The binder covers a mostly helical patch of an HTH MerR-type domain-containing protein from Bacillota. Aromatic side chains lie in the middle of this surface, flanked by threonines and charged residues.

Target sequence: MYSINEVAAICEVTAHTLRFYDKEGLMPFVGRNEAGNRTFSEGDLLMVKVICCLKNTGMPIKEIKRYIDLVIEGDSTRETRRGMMIAHRKEVLRQMEELKKSLNIIDLKVAMYETHNMDLLREI

Starting minibinder, 66 residues: MQESVTEFLRDDLAEIRDAIRKGASQARMNQFRKEMKELPGVLDPEYYSPEGLELVRQIEEELRAH

Modelled complex:
Amino acid sequence: MYSINEVAAICEVTAHTLRFYDKEGLMPFVGRNEAGNRTFSEGDLLMVKVICCLKNTGMPIKEIKRYIDLVIEGDSTRETRRGMMIAHRKEVLRQMEELKKSLNIIDLKVAMYETHNMDLLREI
Amino acid sequence: MQESVTEFLRDDLAEIRDAIRKGASQARMNQFRKEMKELPGVLDPEYYSPEGLELVRQIEEELRAH
């Protein structure tokens, strides 16, 4: 079992953010110990990692909550959940292509500074 | 979603004010600052009501003033 501070450290977020996710209904699976503190199983930690991944890649919190609700509903929602992940995968691929284009521009700038060519700096 | 975000921010402001009243350490205040900086990165901007935005302003003032 993991504490909220351990999960926060593993997922590289604050415990404050995890409390926000819990408040918004993204973590209905998380239990509490006898002291009233949140406790996370290994499976709960995996679900939190998924929540963080979806948020970091731009899925809106309402959509993440819908996904979690569908997971809890059970196997009857499997095809709907698959469709959600396929659509999000396409969005992540779009983001990767945009970053690749940006990186090409950055590479040009790095090359300009390595050659000390001030005329190239004027064009961009 | 705006109502729950507003409620979360109200609780944040109350916690920060209570900590200040009780003489919170600079380490505790710096932790609040880190937490509040992270929230813009995790909250969808469309979920800030007018009250939510005012709560953010009040939180920022409390953290700046202390």

All structures and binding outcomes here are computed, and none has been checked by experiment. Each trial makes replacements in the working design, the best binder so far.

## Trial 1: K34Y

Q: Binder Lys34, in helix 2, rests against target Thr14. What does K34Y do?

A: It is predicted to destabilize the complex greatly, leaving the binder's placement uncertain. A rigid ring may fit this edge less well than flexible lysine.

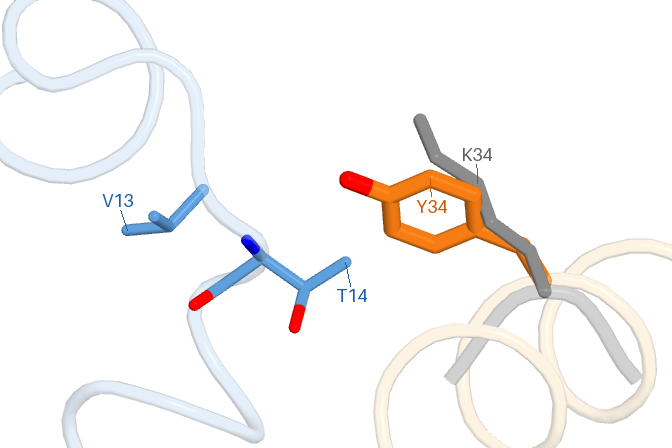
K34Y overlaid on the earlier pose, with the old side chain gray, the new one orange, and target Val13 and Thr14 blue. Dashes in these pictures mark polar contacts in a single prediction; the description keeps to bonds found in a majority of the models.

## Trial 2: L43F

Q: Leu43, in a binder loop, touches target Phe20. How does L43F fare?

A: Predicted binding is reduced, and no reliable arrangement emerges. Both side chains are hydrophobic, so size or shape probably matters.

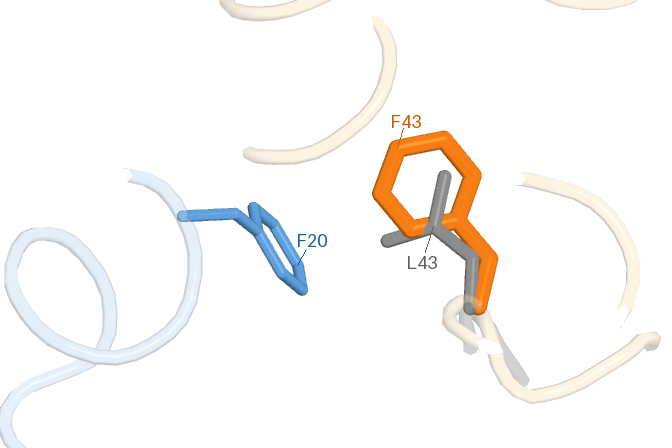
L43F beside target Phe20.

## Trial 3: E35S

Q: Glu35, in binder helix 2, lies against target Thr14 and His16. What follows from E35S?

A: The replacement is predicted to impair binding severely. Docking becomes uncertain, perhaps because serine is too short to span those residues.

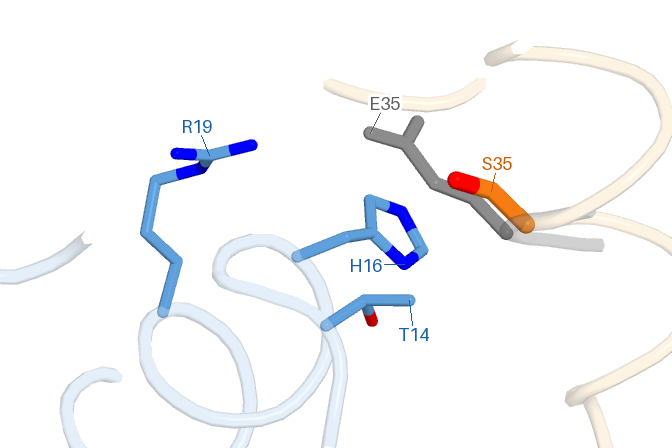
E35S on the earlier pose, with target Thr14, His16 and Arg19.

## Trial 4: L39F, V42I, Y47D

Q: In binder helix 2, Leu39 touches target His16, and the Val42 backbone hydrogen-bonds to target Lys55. Binder loop residue Tyr47 meets target Lys62. What do L39F, V42I and Y47D do together?

A: They are predicted to stabilize the complex, and all enter the working design. Phe39 contacts target His16 and Phe20. Ile42 keeps the backbone bond and nestles against target Thr17, Phe20, Tyr21 and Lys55, while Asp47 has no lasting contact. Fuller coverage of the aromatic patch may explain the gain, though no replacement can be credited alone.

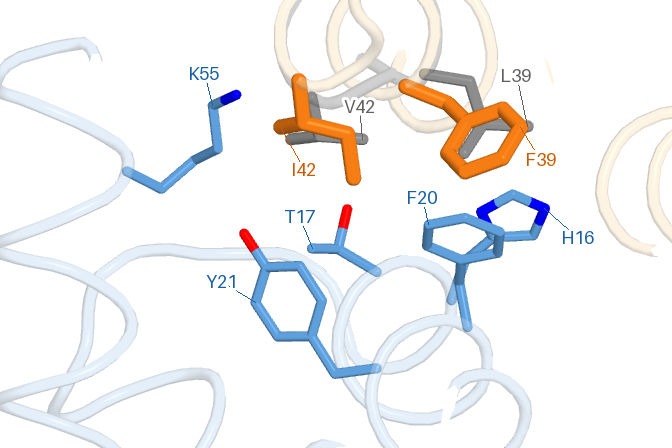
L39F and V42I with target His16, Thr17, Phe20, Tyr21 and Lys55.

## Trial 5: M1Y, F8N, F39A

Q: The binder's terminal Met1 touches target Phe20, Glu24 and Ile61. Its Phe8, in helix 1, meets target His16, Arg19, Phe20 and Lys23, sharing His16 and Phe20 with binder Phe39. What happens with M1Y, F8N and F39A?

A: Predicted binding is sharply reduced, with no dependable placement. Removing both phenylalanines plausibly hollows out the interface, although Tyr1 may contribute.

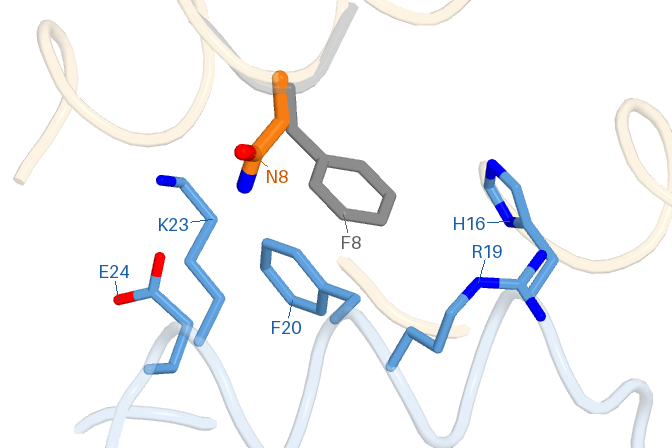
F8N on the earlier pose, with target His16, Arg19, Phe20 and Lys23.

## Trial 6: E38D

Q: Glu38, in binder helix 2, touches target Val13 and Thr14 and hydrogen-bonds to Thr14, its backbone and Thr17. What does E38D change?

A: It is predicted to diminish binding. Asp38 only grazes target Thr14. The charge is the same, so the shorter reach probably makes those bonds harder to form.

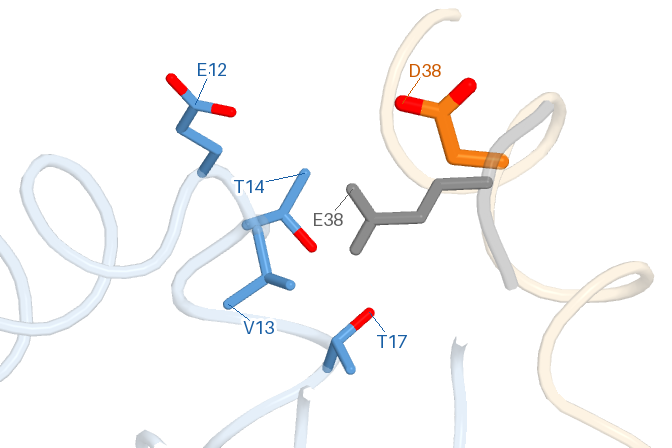
E38D with target Val13, Thr14 and Thr17.

## Trial 7: D44N

Q: Binder loop residue Asp44 forms a salt bridge with target Lys55, touches Pro60 and hydrogen-bonds to the Ile61 backbone. How does D44N fare?

A: Predicted binding is improved, and D44N is kept. Neutral Asn44 merely brushes target Pro60, and binder Ile42 loses its backbone bond to target Lys55. These contacts do not explain the gain.

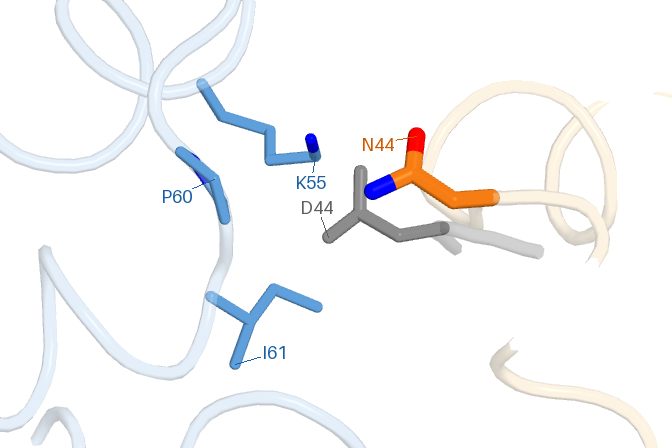
D44N with target Lys55, Pro60 and Ile61.

## Trial 8: E7L, F8L, I42V

Q: In binder helix 1, Glu7 forms a salt bridge with target Lys23, and Phe8 lies among target His16, Arg19, Phe20 and Lys23. Binder Ile42 touches target Phe20. What comes of E7L, F8L and I42V?

A: The set is predicted to destabilize the complex strongly, and the binder's position is unresolved. Losing a charge pair while shrinking hydrophobic side chains may be responsible.

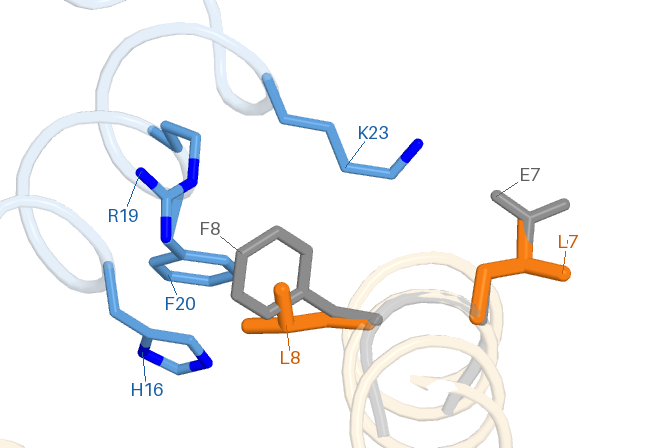
E7L and F8L on the earlier pose, with target His16, Arg19, Phe20 and Lys23.

## Trial 9: F39H

Q: Binder Phe39 sits against target His16 and Phe20. What is the effect of F39H?

A: Predicted binding is greatly reduced, without a trustworthy bound arrangement. Histidine is aromatic but smaller and more polar, suggesting that this site prefers a large nonpolar side chain.

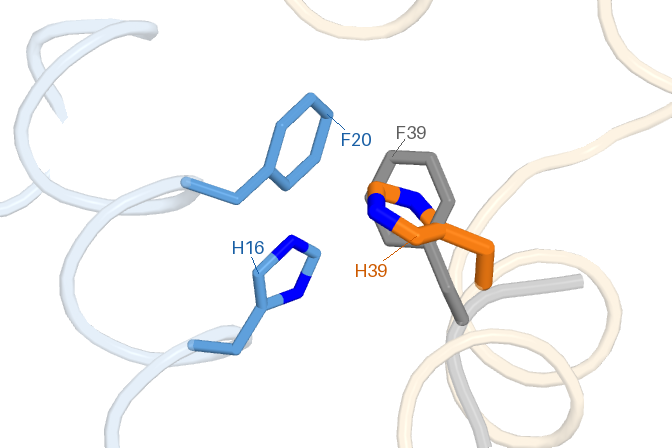
F39H beside target His16 and Phe20.

## Trial 10: E38L

Q: Binder Glu38 hydrogen-bonds to target Thr14 and Thr17. What does E38L do?

A: It is predicted to impair binding severely. Leu38 scarcely reaches target Thr14, and binder Lys34 loses its contact there. Leucine's side chain cannot hydrogen-bond, which likely accounts for the loss.

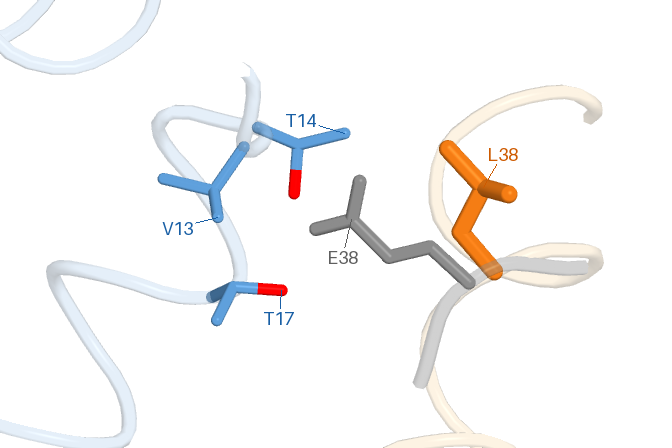
E38L with target Val13, Thr14 and Thr17.

## Trial 11: M1N, E38F, L43F

Q: Binder Met1 touches target Phe20 and Ile61, binder Glu38 holds the target threonines, and binder Leu43 meets target Phe20. How do M1N, E38F and L43F fare?

A: Together they are predicted to diminish binding steeply, and no clear docking emerges. Lost hydrogen bonds and altered packing around target Phe20 could both contribute.

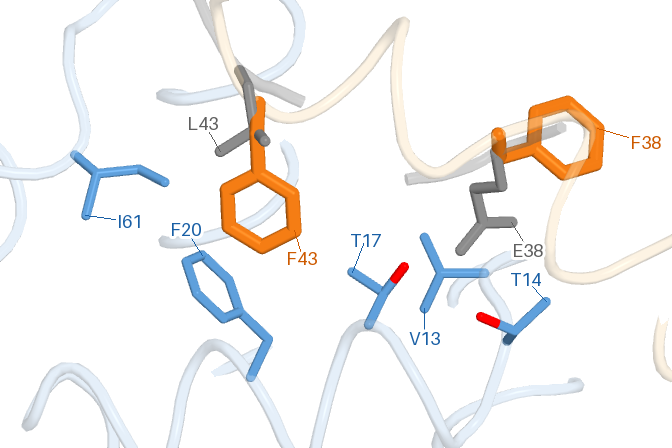
E38F and L43F on the earlier pose, with target Thr14, Thr17, Phe20 and Ile61.

## Trial 12: D12Y, K34S, E38N

Q: Asp12, in binder helix 1, hydrogen-bonds to target His16, while binder Lys34 and Glu38 meet target Thr14. What follows from D12Y, K34S and E38N?

A: Predicted binding is much reduced, and the binder cannot be placed reliably. Disrupted polar contacts are a plausible cause, but the individual effects cannot be separated.

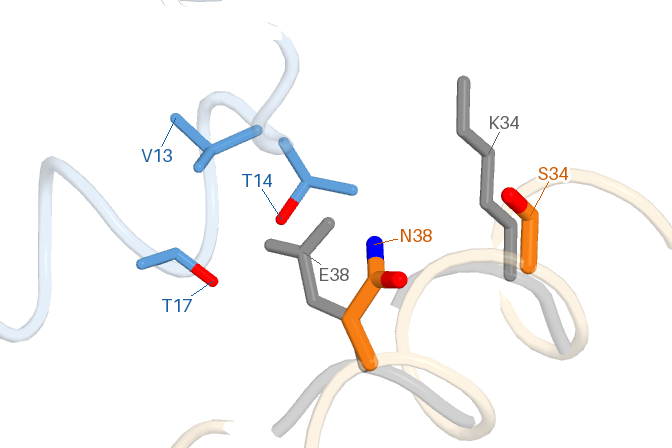
K34S and E38N on the earlier pose, with target Val13, Thr14 and Thr17.

## Trial 13: F8I, E35K, E38D

Q: Binder Phe8 and Glu35 both touch target His16, and binder Glu38 bonds to the target threonines. What happens with F8I, E35K and E38D?

A: They are predicted to destabilize the complex greatly, leaving its geometry in doubt. The missing ring, reversed charge and shortened acid may each play a part.

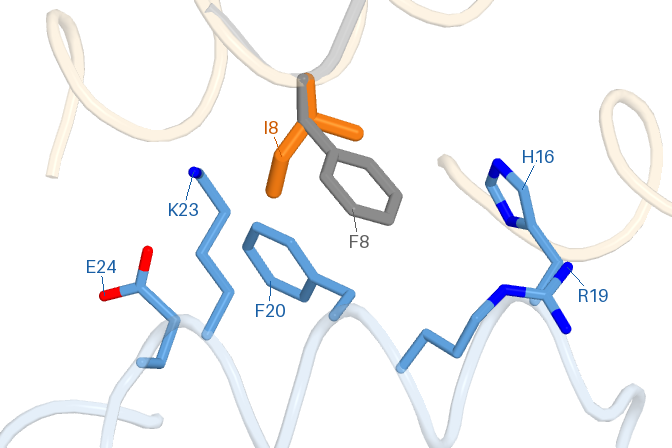
F8I on the earlier pose, with target His16, Arg19, Phe20 and Lys23.

## Trial 14: G41S

Q: Gly41, in binder helix 2, makes no persistent target contact. What does G41S do?

A: It is predicted to boost binding and joins the working design. Ser41 has no regular partner either, but binder Ser4 now touches target Lys23. The effect may be indirect, since serine restricts the backbone more than glycine.

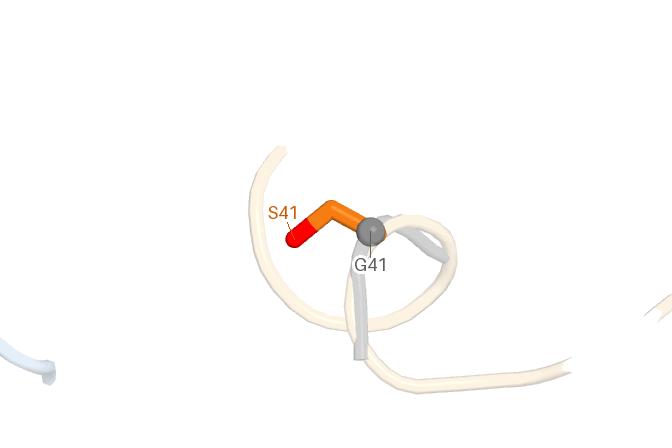
G41S, with no target residue near enough to draw.

## Trial 15: M36H

Q: Met36, in binder helix 2, leans on target His16. How does M36H fare?

A: Predicted binding is reduced. His36 does not hold that contact, and binder Ser4 loses target Lys23. Flexible, nonpolar methionine probably fits better here.

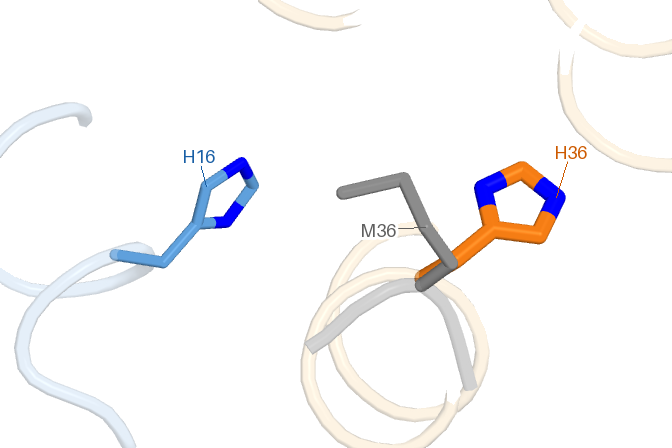
M36H beside target His16.

## Trial 16: L43F

Q: Binder Leu43 still touches target Phe20. What does L43F do in the current working design?

A: It is predicted to impair binding heavily, with placement again uncertain. A loss in both backgrounds suggests that leucine's shape suits this spot.

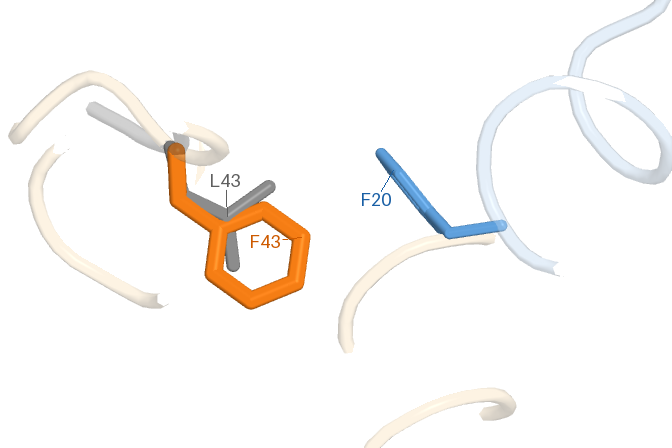
L43F with target Phe20.

## Trial 17: E38D, L43F, H66F

Q: Binder Glu38 bonds to the target threonines, binder Leu43 meets target Phe20, and the binder's terminal His66 has no consistent contact. What comes of E38D, L43F and H66F?

A: Predicted binding is sharply reduced. Here Asp38 keeps the hydrogen bonds but loses target Val13, Phe43 touches target Phe20 and Ile61, and Phe66 finds no partner. Binder Ile42 gains target Ile61, while binder Ser4 and Phe8 lose target Lys23 and His16, respectively. Accommodating the replacements may come at the expense of helix 1.

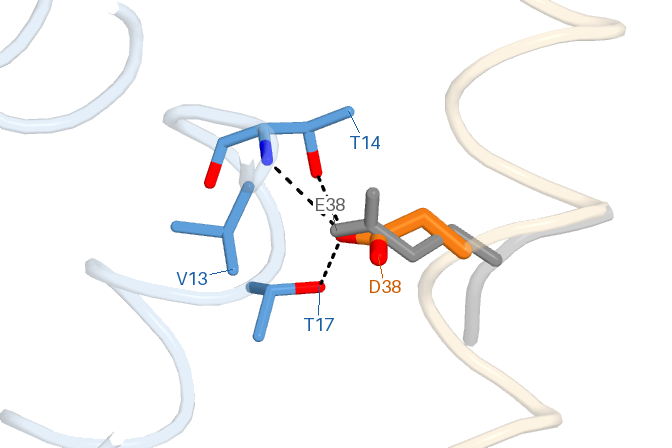
E38D beside target Val13, Thr14 and Thr17.

## Trial 18: K34Y

Q: Binder Lys34 still rests on target Thr14. How does K34Y fare now?

A: It is again predicted to destabilize the complex greatly, with no settled placement. The ring appears to be a poor fit in either background.

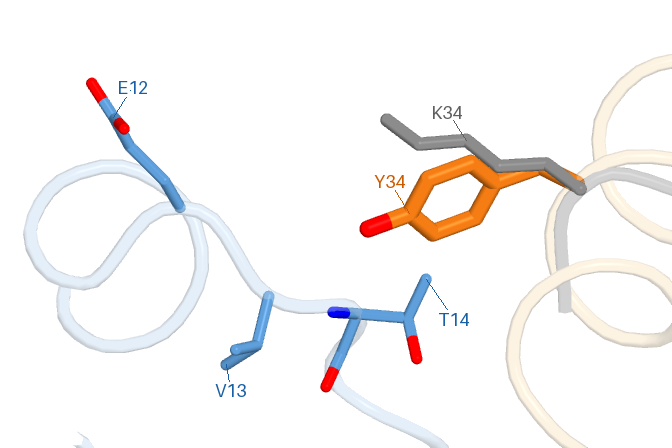
K34Y on the earlier pose, with target Glu12, Val13 and Thr14.

## Trial 19: V5I

Q: Val5, in binder helix 1, touches target Phe20. What does V5I change?

A: It is predicted to diminish binding greatly. Ile5 keeps the contact, but binder Met1 loses target Phe20 and binder Ser4 loses target Lys23. The added bulk may nudge these neighbors away.

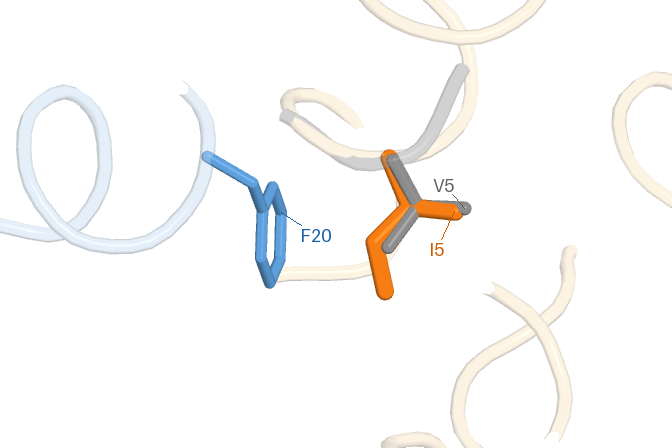
V5I beside target Phe20.

## The resulting design

The best design overall comes from trial 14 and carries L39F, G41S, V42I, D44N and Y47D. Its predicted binding is greatly improved over the start, and its interface is modeled with confidence.

Final sequence: MQESVTEFLRDDLAEIRDAIRKGASQARMNQFRKEMKEFPSILNPEDYSPEGLELVRQIEEELRAH

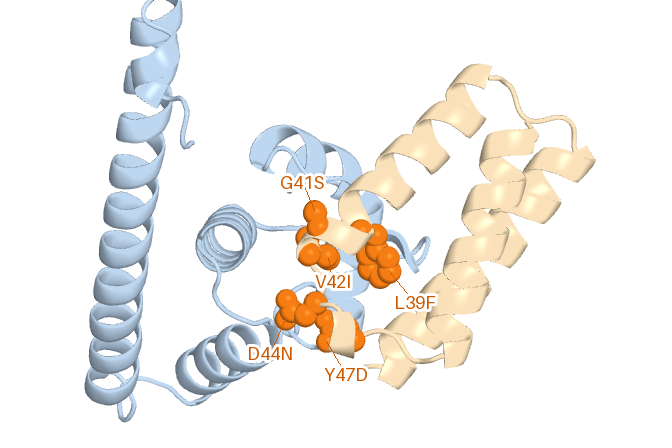
The final complex, with the target pale blue, the binder pale orange and side chains that differ from the start as orange spheres.

The predictions favor a closely fitted hydrophobic cover over target His16, Phe20 and Tyr21. On the binder, that means phenylalanine at 8 and 39, methionine at 1 and 36, and aliphatic Val5, Ile42 and Leu43. Around it, binder Glu38 supplies a long acidic side chain for target Thr14 and Thr17, supported by binder Lys34 and Glu35. Binder Ser4, Glu7 and Asp12 make polar links to target Glu24, Lys23 and His16, respectively. Positions 1, 7, 8, 12 and 42 change only in combinations, and 4 never changes, so their needs are less certain.

The predictions also favor binder Ser41 and Asn44, though neither holds the target directly. They argue against extra bulk at 5 or 43, tyrosine at 34, serine at 35, histidine at 36 or 39, and a shorter or nonpolar side chain at 38.